Mutational analysis of a nanobody against a MuDR transposase domain

The target is Transposase MuDR N-terminal domain-containing protein.

Target sequence: MSSKLIFDFYYGEGNVRCGQNGVDLSEFKCMARGIARAAERSFEAVCNWLIRGFRIDPQTHGLTINAMVSREPIGYFWELMPIDCTDIWRRYVEMACERCWPLAILVHVYEKGNT

Starting nanobody, numbered sequentially along the chain: EVQLVESGGGLVQTGDSLRLSCAASGSISVYQFVAWFRQAPGKQRELVARVNRNGGTAYADFAKVRFTISRDTAKQTVYLQMSSLRPEDTAVYYCAVFLRAKIYWGQGTQVTVSS

Structure prediction before any mutation:
């Protein structure tokens, strides 16, 4: 039965720290949100959903996301992996469910510059 | 503050069953995962099983058949049901939770399996 998956989105000011179990995001603010049918969504749909949720003006700001992952199937040492396309997003969701990972995503909002 | 209290350890014989309990000071539904780890003398601490906030489970290979992790959100308690215990299961068993990208440990409970 398909259900809503609860993700923790980390955001705001902070530094990514490296601790005993890998990535430590404790300096960031955290917002828990459910995404229905997360594995079926495109990366663009996830980004648009985040843009609305964080009240980002897409004409002046962009975002990047990095997910907490582990190299070992049953590991507990966490790293950040960039997610930048639908294939990577869907593989992340599938792997996180299969391996019972925390669903933790770091959201970085940046100001678009002139080029 | 996260506080975890394990119980249910002890001395048992090969083939016995044992249920470990871990009482949490807060609501376990907010943790990204709750888990059992173990550490035998002279060895590194290793994951036994975890259950994430969304109900998914993961087990180490040695535990897949013989051990079951579960939780009771009404009692704020996590269980590890161990069956067909073997001398190599002798270890200190630790309850752990993952909250805000950080892992928190209990004090551990000794399990000793005699031949």
């Amino acid at each position: 039965m398909s259900s809503k998956l609860i993700f923790d989105f980390y955001y705001g000011e902070g530094n990514v720290r490296c601790g005993q179990n890998g990535v430590d995001l404790s300096e960031f603010k955290c917002m828990a949100r459910g995404i229905a049918r997360a594995a079926e969504r495109s990366f663009e749909a996830v980004c648009n959903w985040l843009i609305r949720g964080f009240r980002i003006d897409p004409q002046t700001h962009g975002l990047t996301i990095n997910a907490m992952v582990s190299r070992e199937p049953i590991g507990y040492f966490w790293e950040l992996m960039p997610i930048d396309c639908t294939d990577i997003w869907r593989r992340y969701v599938e792997m996180a469910c299969e391996r019972c990972w925390p669903l933790a995503i770091l959201v970085h909002v940046y100001e678009k510059g002139n080029t | 503050e996260v506080q975890l209290v394990e119980s249910g350890g002890g001395l048992v014989q090969t083939g016995d069953s044992l249920r470990l309990s871990c009482a949490a000071s807060g609501s376990i539904s907010v943790y990204q995962f709750v888990a059992w780890f173990r550490q035998a003398p002279g060895k590194q601490r290793e994951l036994v099983a975890r259950v994430n906030r969304n109900g998914g489970t993961a087990y180490a290979d040695f535990a897949k058949v013989r051990f079951t992790i579960s939780r009771d959100t009404a009692k704020q308690t996590v269980y590890l049901q161990m069956s067909s215990l073997r001398p190599e299961d002798t270890a200190v068993y630790y309850c752990a939770v993952f909250l805000r990208a950080k892992i928190y440990w209990g004090q551990g409970t000794q399990v000793t399996v005699s031949s």

All structures and outcomes here come from comparing computed models, and none has been measured.

1. The first variant carries V51F in CDR2 of the nanobody, where the valine only grazes target C100. It is predicted to bind about as well as its parent, the starting design. The phenylalanine remains just as marginal to C100, which suggests that the extra bulk adds little to the interface. The mutation is not kept.

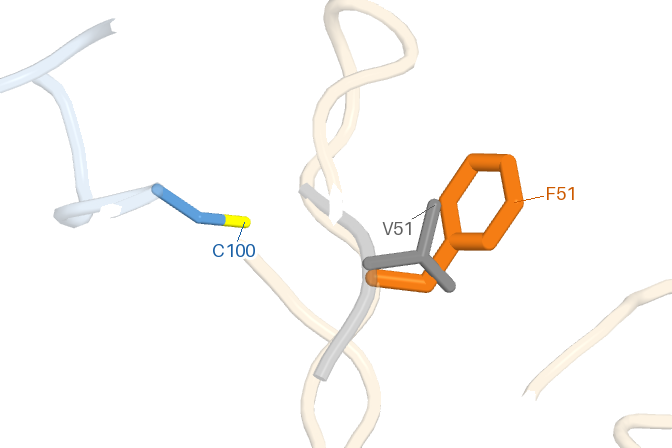
V51F beside target C100, with the old side chain in gray, the new one in orange and the target in blue. Each close-up shows one of several predicted models, with close polar atoms joined by dashes; the text counts only contacts that most of the models share.

2. R50H and R100K replace two arginines. Binder R50 hydrogen-bonds to the backbone of target G75, R99 and C100 and lies against W78 and C100, while binder R100 bonds to the backbone of target F28. Against the parent, the pair is predicted to leave binding essentially unchanged, and it is not kept. H50 retains only the bond to C100, and binder R45 loses its bond to target Y76. However, K100 engages target Y10, L25 and S26, and binder N52 gains bonds to the target backbone, so gains may offset losses.

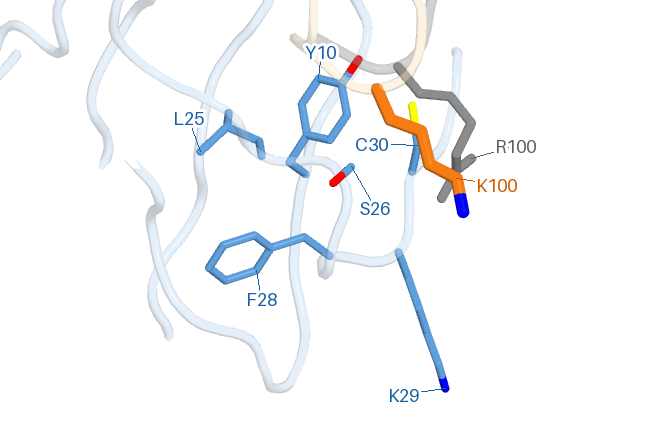
R100K with target Y10, L25, S26 and F28.

3. N52Y and R53K alter neighbours in CDR2. N52 rests on target C100, and R53 lies against target I6 and forms a salt bridge with D8. With both mutations, binding is expected to decrease sharply relative to the parent, which is retained. The variant cannot be placed reliably on the target, so its contacts offer no explanation and neither mutation can be singled out.

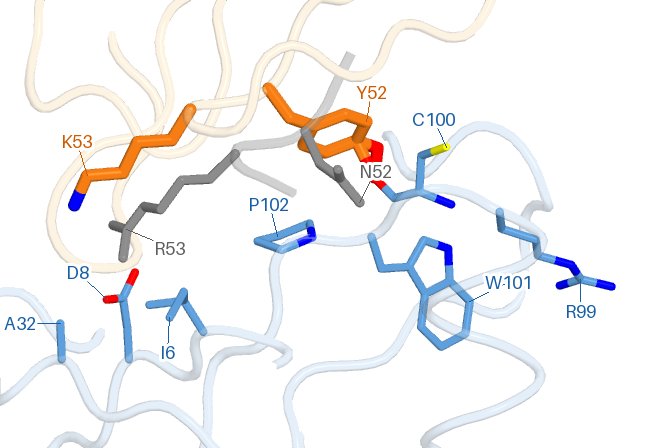
N52Y and R53K with target I6, D8 and C100.

4. N52D alone turns the amide resting on target C100 into a carboxylate of similar size. Given this mutation, the nanobody is predicted to bind worse, and the parent stands. Again no reliable binding geometry emerges. One possibility is that the nearby target backbone carbonyls disfavor a negative side chain that cannot donate a hydrogen bond.

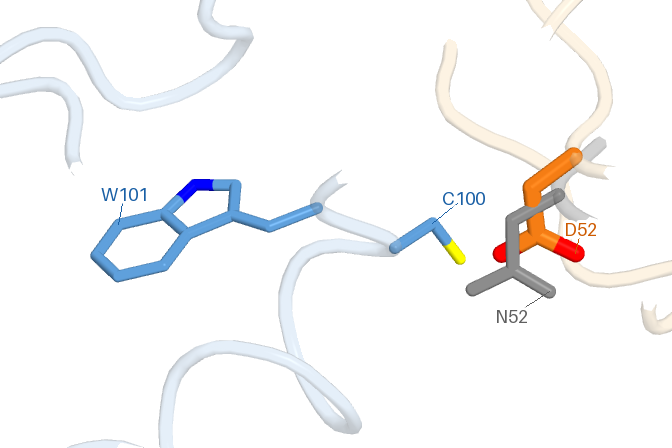
N52D with target C100 and W101.

5. A58L enlarges a CDR2 residue touching target I74, and I103H replaces a CDR3 residue touching target N21. If both are applied, predicted binding goes up, and this variant becomes the parent. L58 spans target I74 and R99, while H103 keeps N21 and adds target Y76. Leucine plausibly covers more nonpolar surface and histidine offers a ring to the tyrosine, but their contributions cannot be separated.

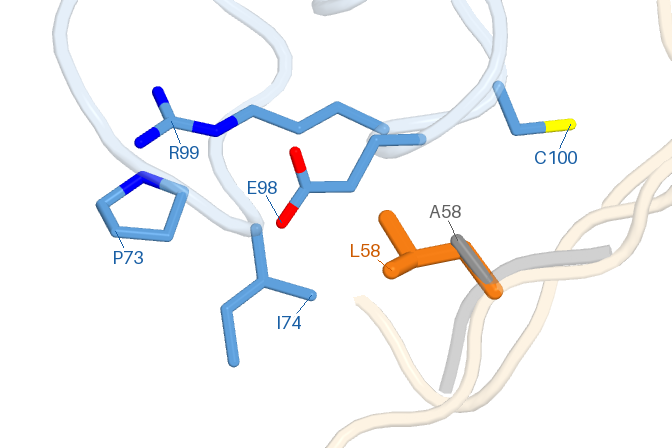
A58L with target I74 and R99.

6. N54Q is paired with the reversion L58A. N54 lies against target L5 and hydrogen-bonds to the backbone of I6, while L58 covers target I74 and R99. The variant is expected to bind less avidly than the parent and is set aside. Q54 keeps L5 but loses the hydrogen bond, and A58 touches only target C100. The longer amide may be out of register with the target strand, and alanine may be too small to replace the leucine's packing.

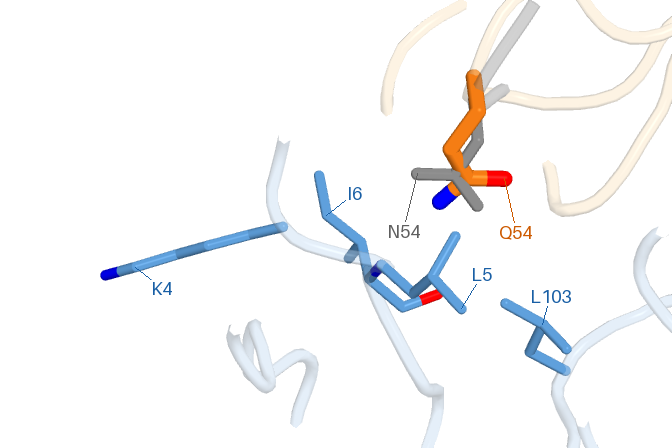
N54Q with target K4, L5, I6 and L103.

7. L58R puts a positive charge where leucine meets target I74 and R99. Against the parent, it is predicted to make the nanobody a far poorer binder, so leucine stays. R58 bonds to the backbone of target P73 but gives up both packing contacts, and binder R50 no longer rests on target W78. Lost nonpolar contact and repulsion from target R99 are both plausible causes.

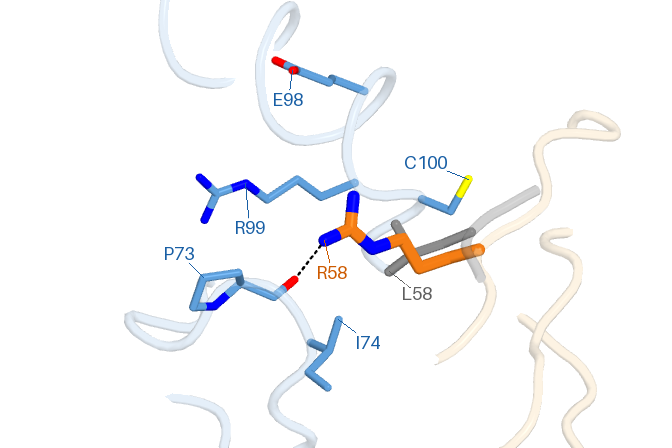
L58R with target P73, I74 and R99.

8. L58N and F98I change the leucine over target I74 and R99 and the CDR3 phenylalanine seated against target M68, W78 and P102. With these mutations, binding is expected to decrease relative to the parent, and neither is kept. N58 bonds to the backbone of target E98 and touches R99 and C100 but leaves I74, while I98 no longer reaches M68. Binder R50 loses its packing with target W78 and its bond to C100. A new bond from binder W105 to target N21 apparently cannot make up for the thinner hydrophobic contact.

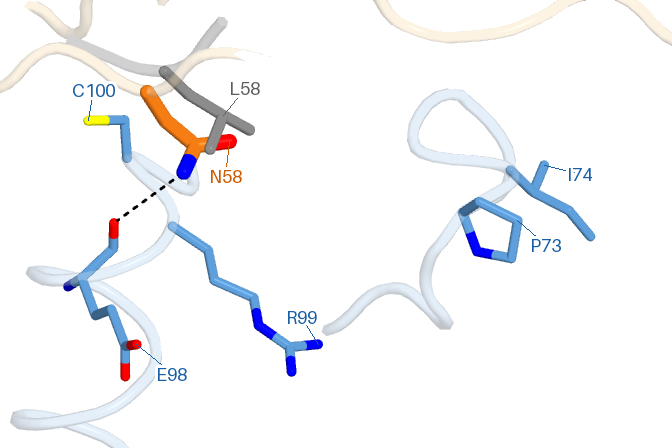
L58N with target I74, E98, R99 and C100.

9. F33Y adds a hydroxyl to a CDR1 ring that lies against target W78 and P102. Given this mutation, the nanobody is predicted to bind better, and the variant becomes the parent. Y33 preserves both contacts and adds a hydrogen bond to W78. Binder L47 also gains contact with target Y76, and binder N52 bonds to the backbone of target W101. The benefit probably comes from adding a polar anchor without sacrificing aromatic packing.

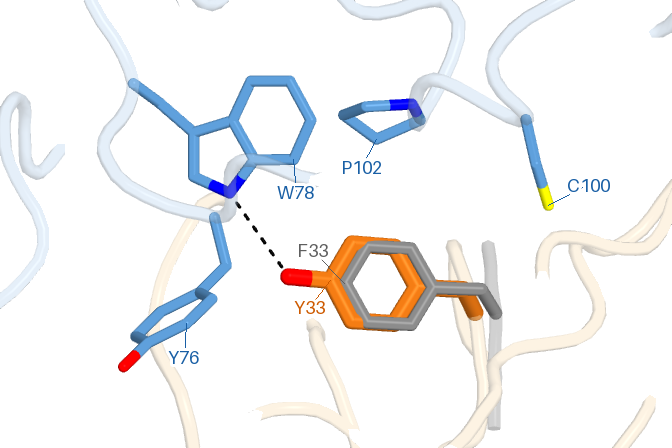
F33Y with target Y76, W78 and P102.

10. Q32K and N54I replace two amides. Q32 hydrogen-bonds to target D8 and Y10 and touches P102, while N54 holds target L5 and the backbone of I6. If both are applied, predicted binding drops steeply, and the parent is retained. K32 forms a salt bridge with D8 and bonds to the I6 backbone but loses Y10, and I54 makes no lasting contact. Binder R50, N52 and R53 also lose contacts, although CDR3 gains some. The new charge pair seems insufficient to compensate for a loosened CDR2.

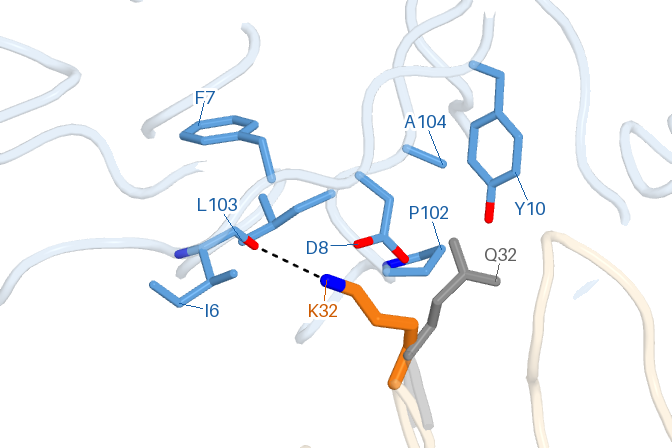
Q32K with target I6, D8, Y10 and P102.

11. N54S shortens the residue at target L5 and I6, and L58Q puts an amide in place of the leucine at target I74 and R99. The variant is predicted to bind far less avidly than the parent and is discarded. S54 only brushes the target, and binder N52 loses its bond to target W101. Q58 still reaches I74 and R99 and bonds to the backbone of target P73. The lost hold on I6 and the greater polarity beside I74 could each contribute.

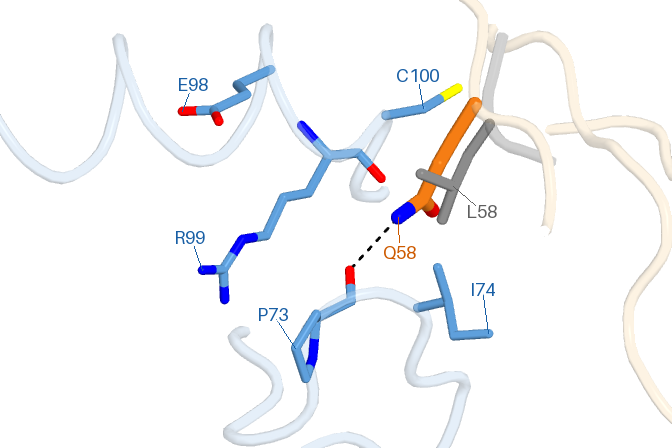
L58Q with target P73, I74 and R99.

12. N54F and H103T replace the asparagine at target L5 and I6 and the histidine that, in this parent, hydrogen-bonds to target N21 and touches Y76. Against the parent, they are predicted to yield a poorer binder, so neither is kept. F54 lies against target L5, I6 and L103 without the backbone bond, and T103 keeps only its packing with N21. Binder N52 again loses its bond to target W101. Added packing, including some by binder L58 and A101, appears not to repay these losses.

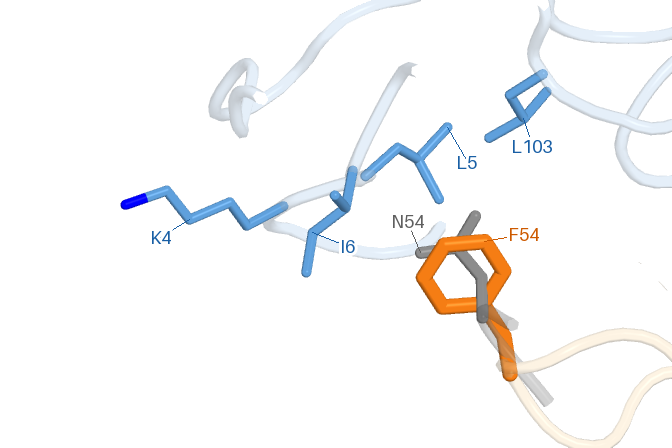
N54F with target L5, I6 and L103.

13. R100H and A101G alter adjacent CDR3 residues. Here R100 bonds to the backbone of target S26 and F28, while A101 bonds through its own backbone to target Y10 and touches D24, L25 and M68. With both mutations, binding is expected to increase, and the variant becomes the parent. H100 hydrogen-bonds to Y10, nestles against target Y10, S26 and C30, and makes a main-chain bond with L25. G101 has little contact of its own. Glycine may let the loop seat the histidine, although neither mutation is tested alone.

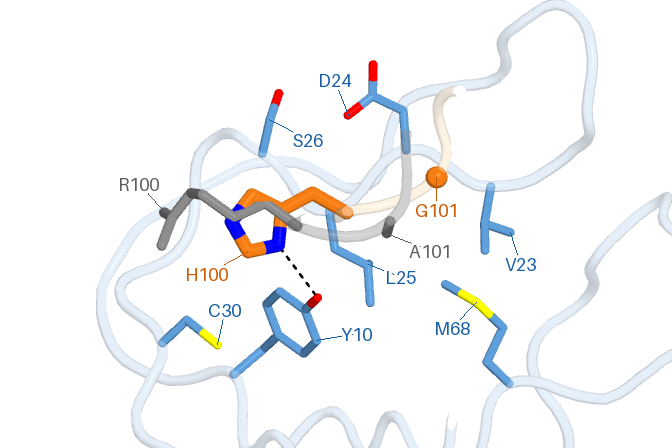
R100H and A101G with target Y10, L25, S26, C30 and M68.

14. H100N and G101M replace the histidine set against target Y10, S26 and C30 and the glycine that skims target N21, V23, D24 and M68. Given these mutations, the nanobody is predicted to bind worse, and the parent stands. N100 keeps only the bond to Y10. M101 reaches target M68 and W78, but binder F98 loses M68 and binder Y33 loses its bond to W78. The methionine may intrude on a surface that its neighbours already occupy, while asparagine lacks the ring's packing area.

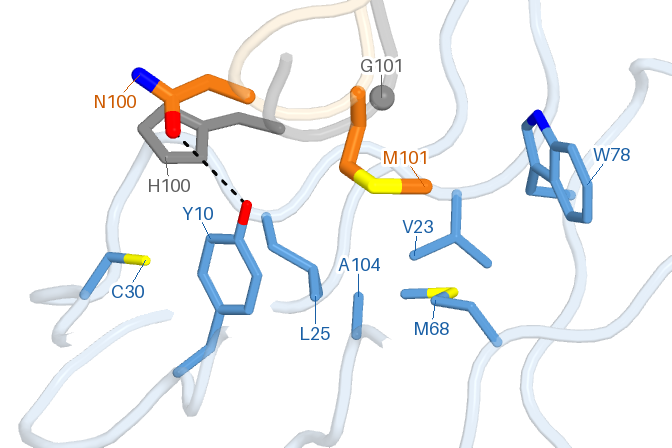
H100N and G101M with target Y10, M68 and W78.

15. Y33F removes the hydroxyl bonded to target W78, and N54Y replaces the asparagine holding target L5 and I6. If both are applied, predicted binding falls sharply, and the variant is set aside. F33 keeps its packing without the hydrogen bond, and Y54 makes only glancing contact. Binder N52 loses target W101, and binder H103 loses target Y76. Undoing F33Y presumably explains part of the fall, and a poorly accommodated tyrosine at 54 may add to it.

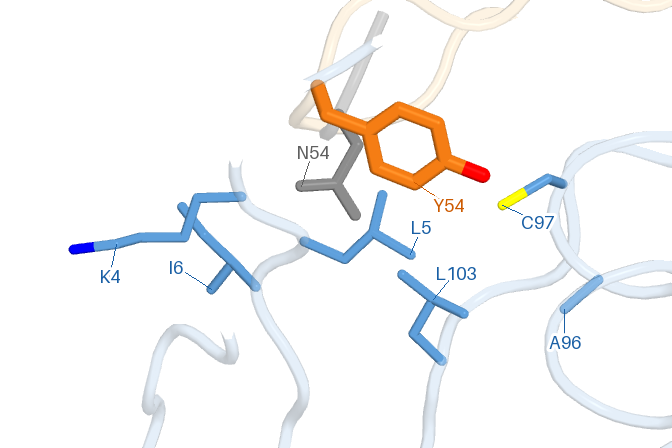
N54Y with target K4, L5, I6 and L103.

16. L58F enlarges the residue over target I74 and R99, and Y59D replaces a tyrosine that only grazes I74. The variant is expected to bind less avidly than the parent and is not kept. F58 touches target P73, I74, R99 and C100, while D59 has no stable contact. These contacts do not explain the decline, which could reflect the ring's bulk, the new charge or the loss of the tyrosine.

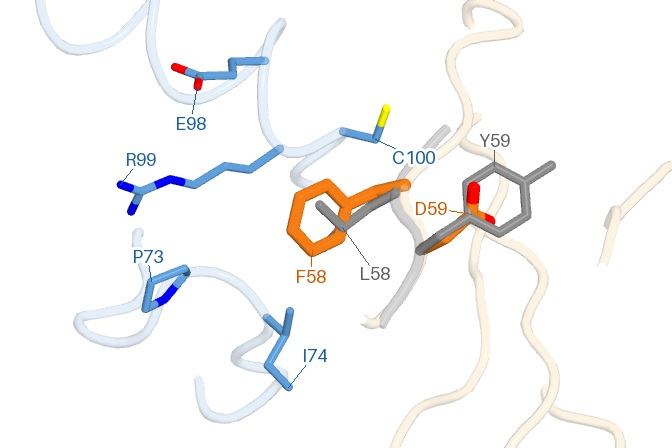
L58F and Y59D with target P73, I74, R99 and C100.

The best design overall is variant 13, which carries F33Y, A58L, R100H, A101G and I103H. Its interface is modelled with confidence, and it is predicted to bind far better than the starting nanobody.

Final sequence: EVQLVESGGGLVQTGDSLRLSCAASGSISVYQYVAWFRQAPGKQRELVARVNRNGGTLYADFAKVRFTISRDTAKQTVYLQMSSLRPEDTAVYYCAVFLHGKHYWGQGTQVTVSS

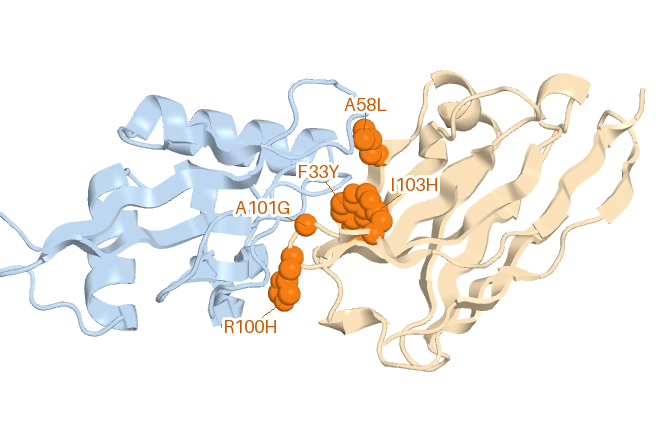
The final complex, with the target in pale blue, the binder in pale orange and the side chains that differ from the start as orange spheres.

The predictions favor a binder that covers the target's nonpolar surface and adds hydrogen bonds without giving up that cover. Binder Y33 and F98 place aromatic rings against target W78 and P102, and the hydroxyl at 33 is the only gain traced to a single mutation. Framework F37 and L47 cover target Y76, while leucine, a medium-sized aliphatic residue, is favored at binder position 58 beside target I74 and R99. In CDR3, the favored combination is H100 against target Y10, a small residue at 101 and H103 against target N21 and Y76, with binder K102 pairing with target D24.

The polar anchors of the best model are binder Q32 and R53 at target D8, binder R50 and N52 along the target backbone from R99 to W101, and binder N54 at the backbone of target I6. Every replacement of N54 accompanies weaker predicted binding, although always alongside another mutation. The predictions argue most directly against arginine at binder position 58 and aspartate at 52. More tentatively, they disfavor polar residues at 58, a long side chain at 101, and extra packing gained at the expense of existing hydrogen bonds.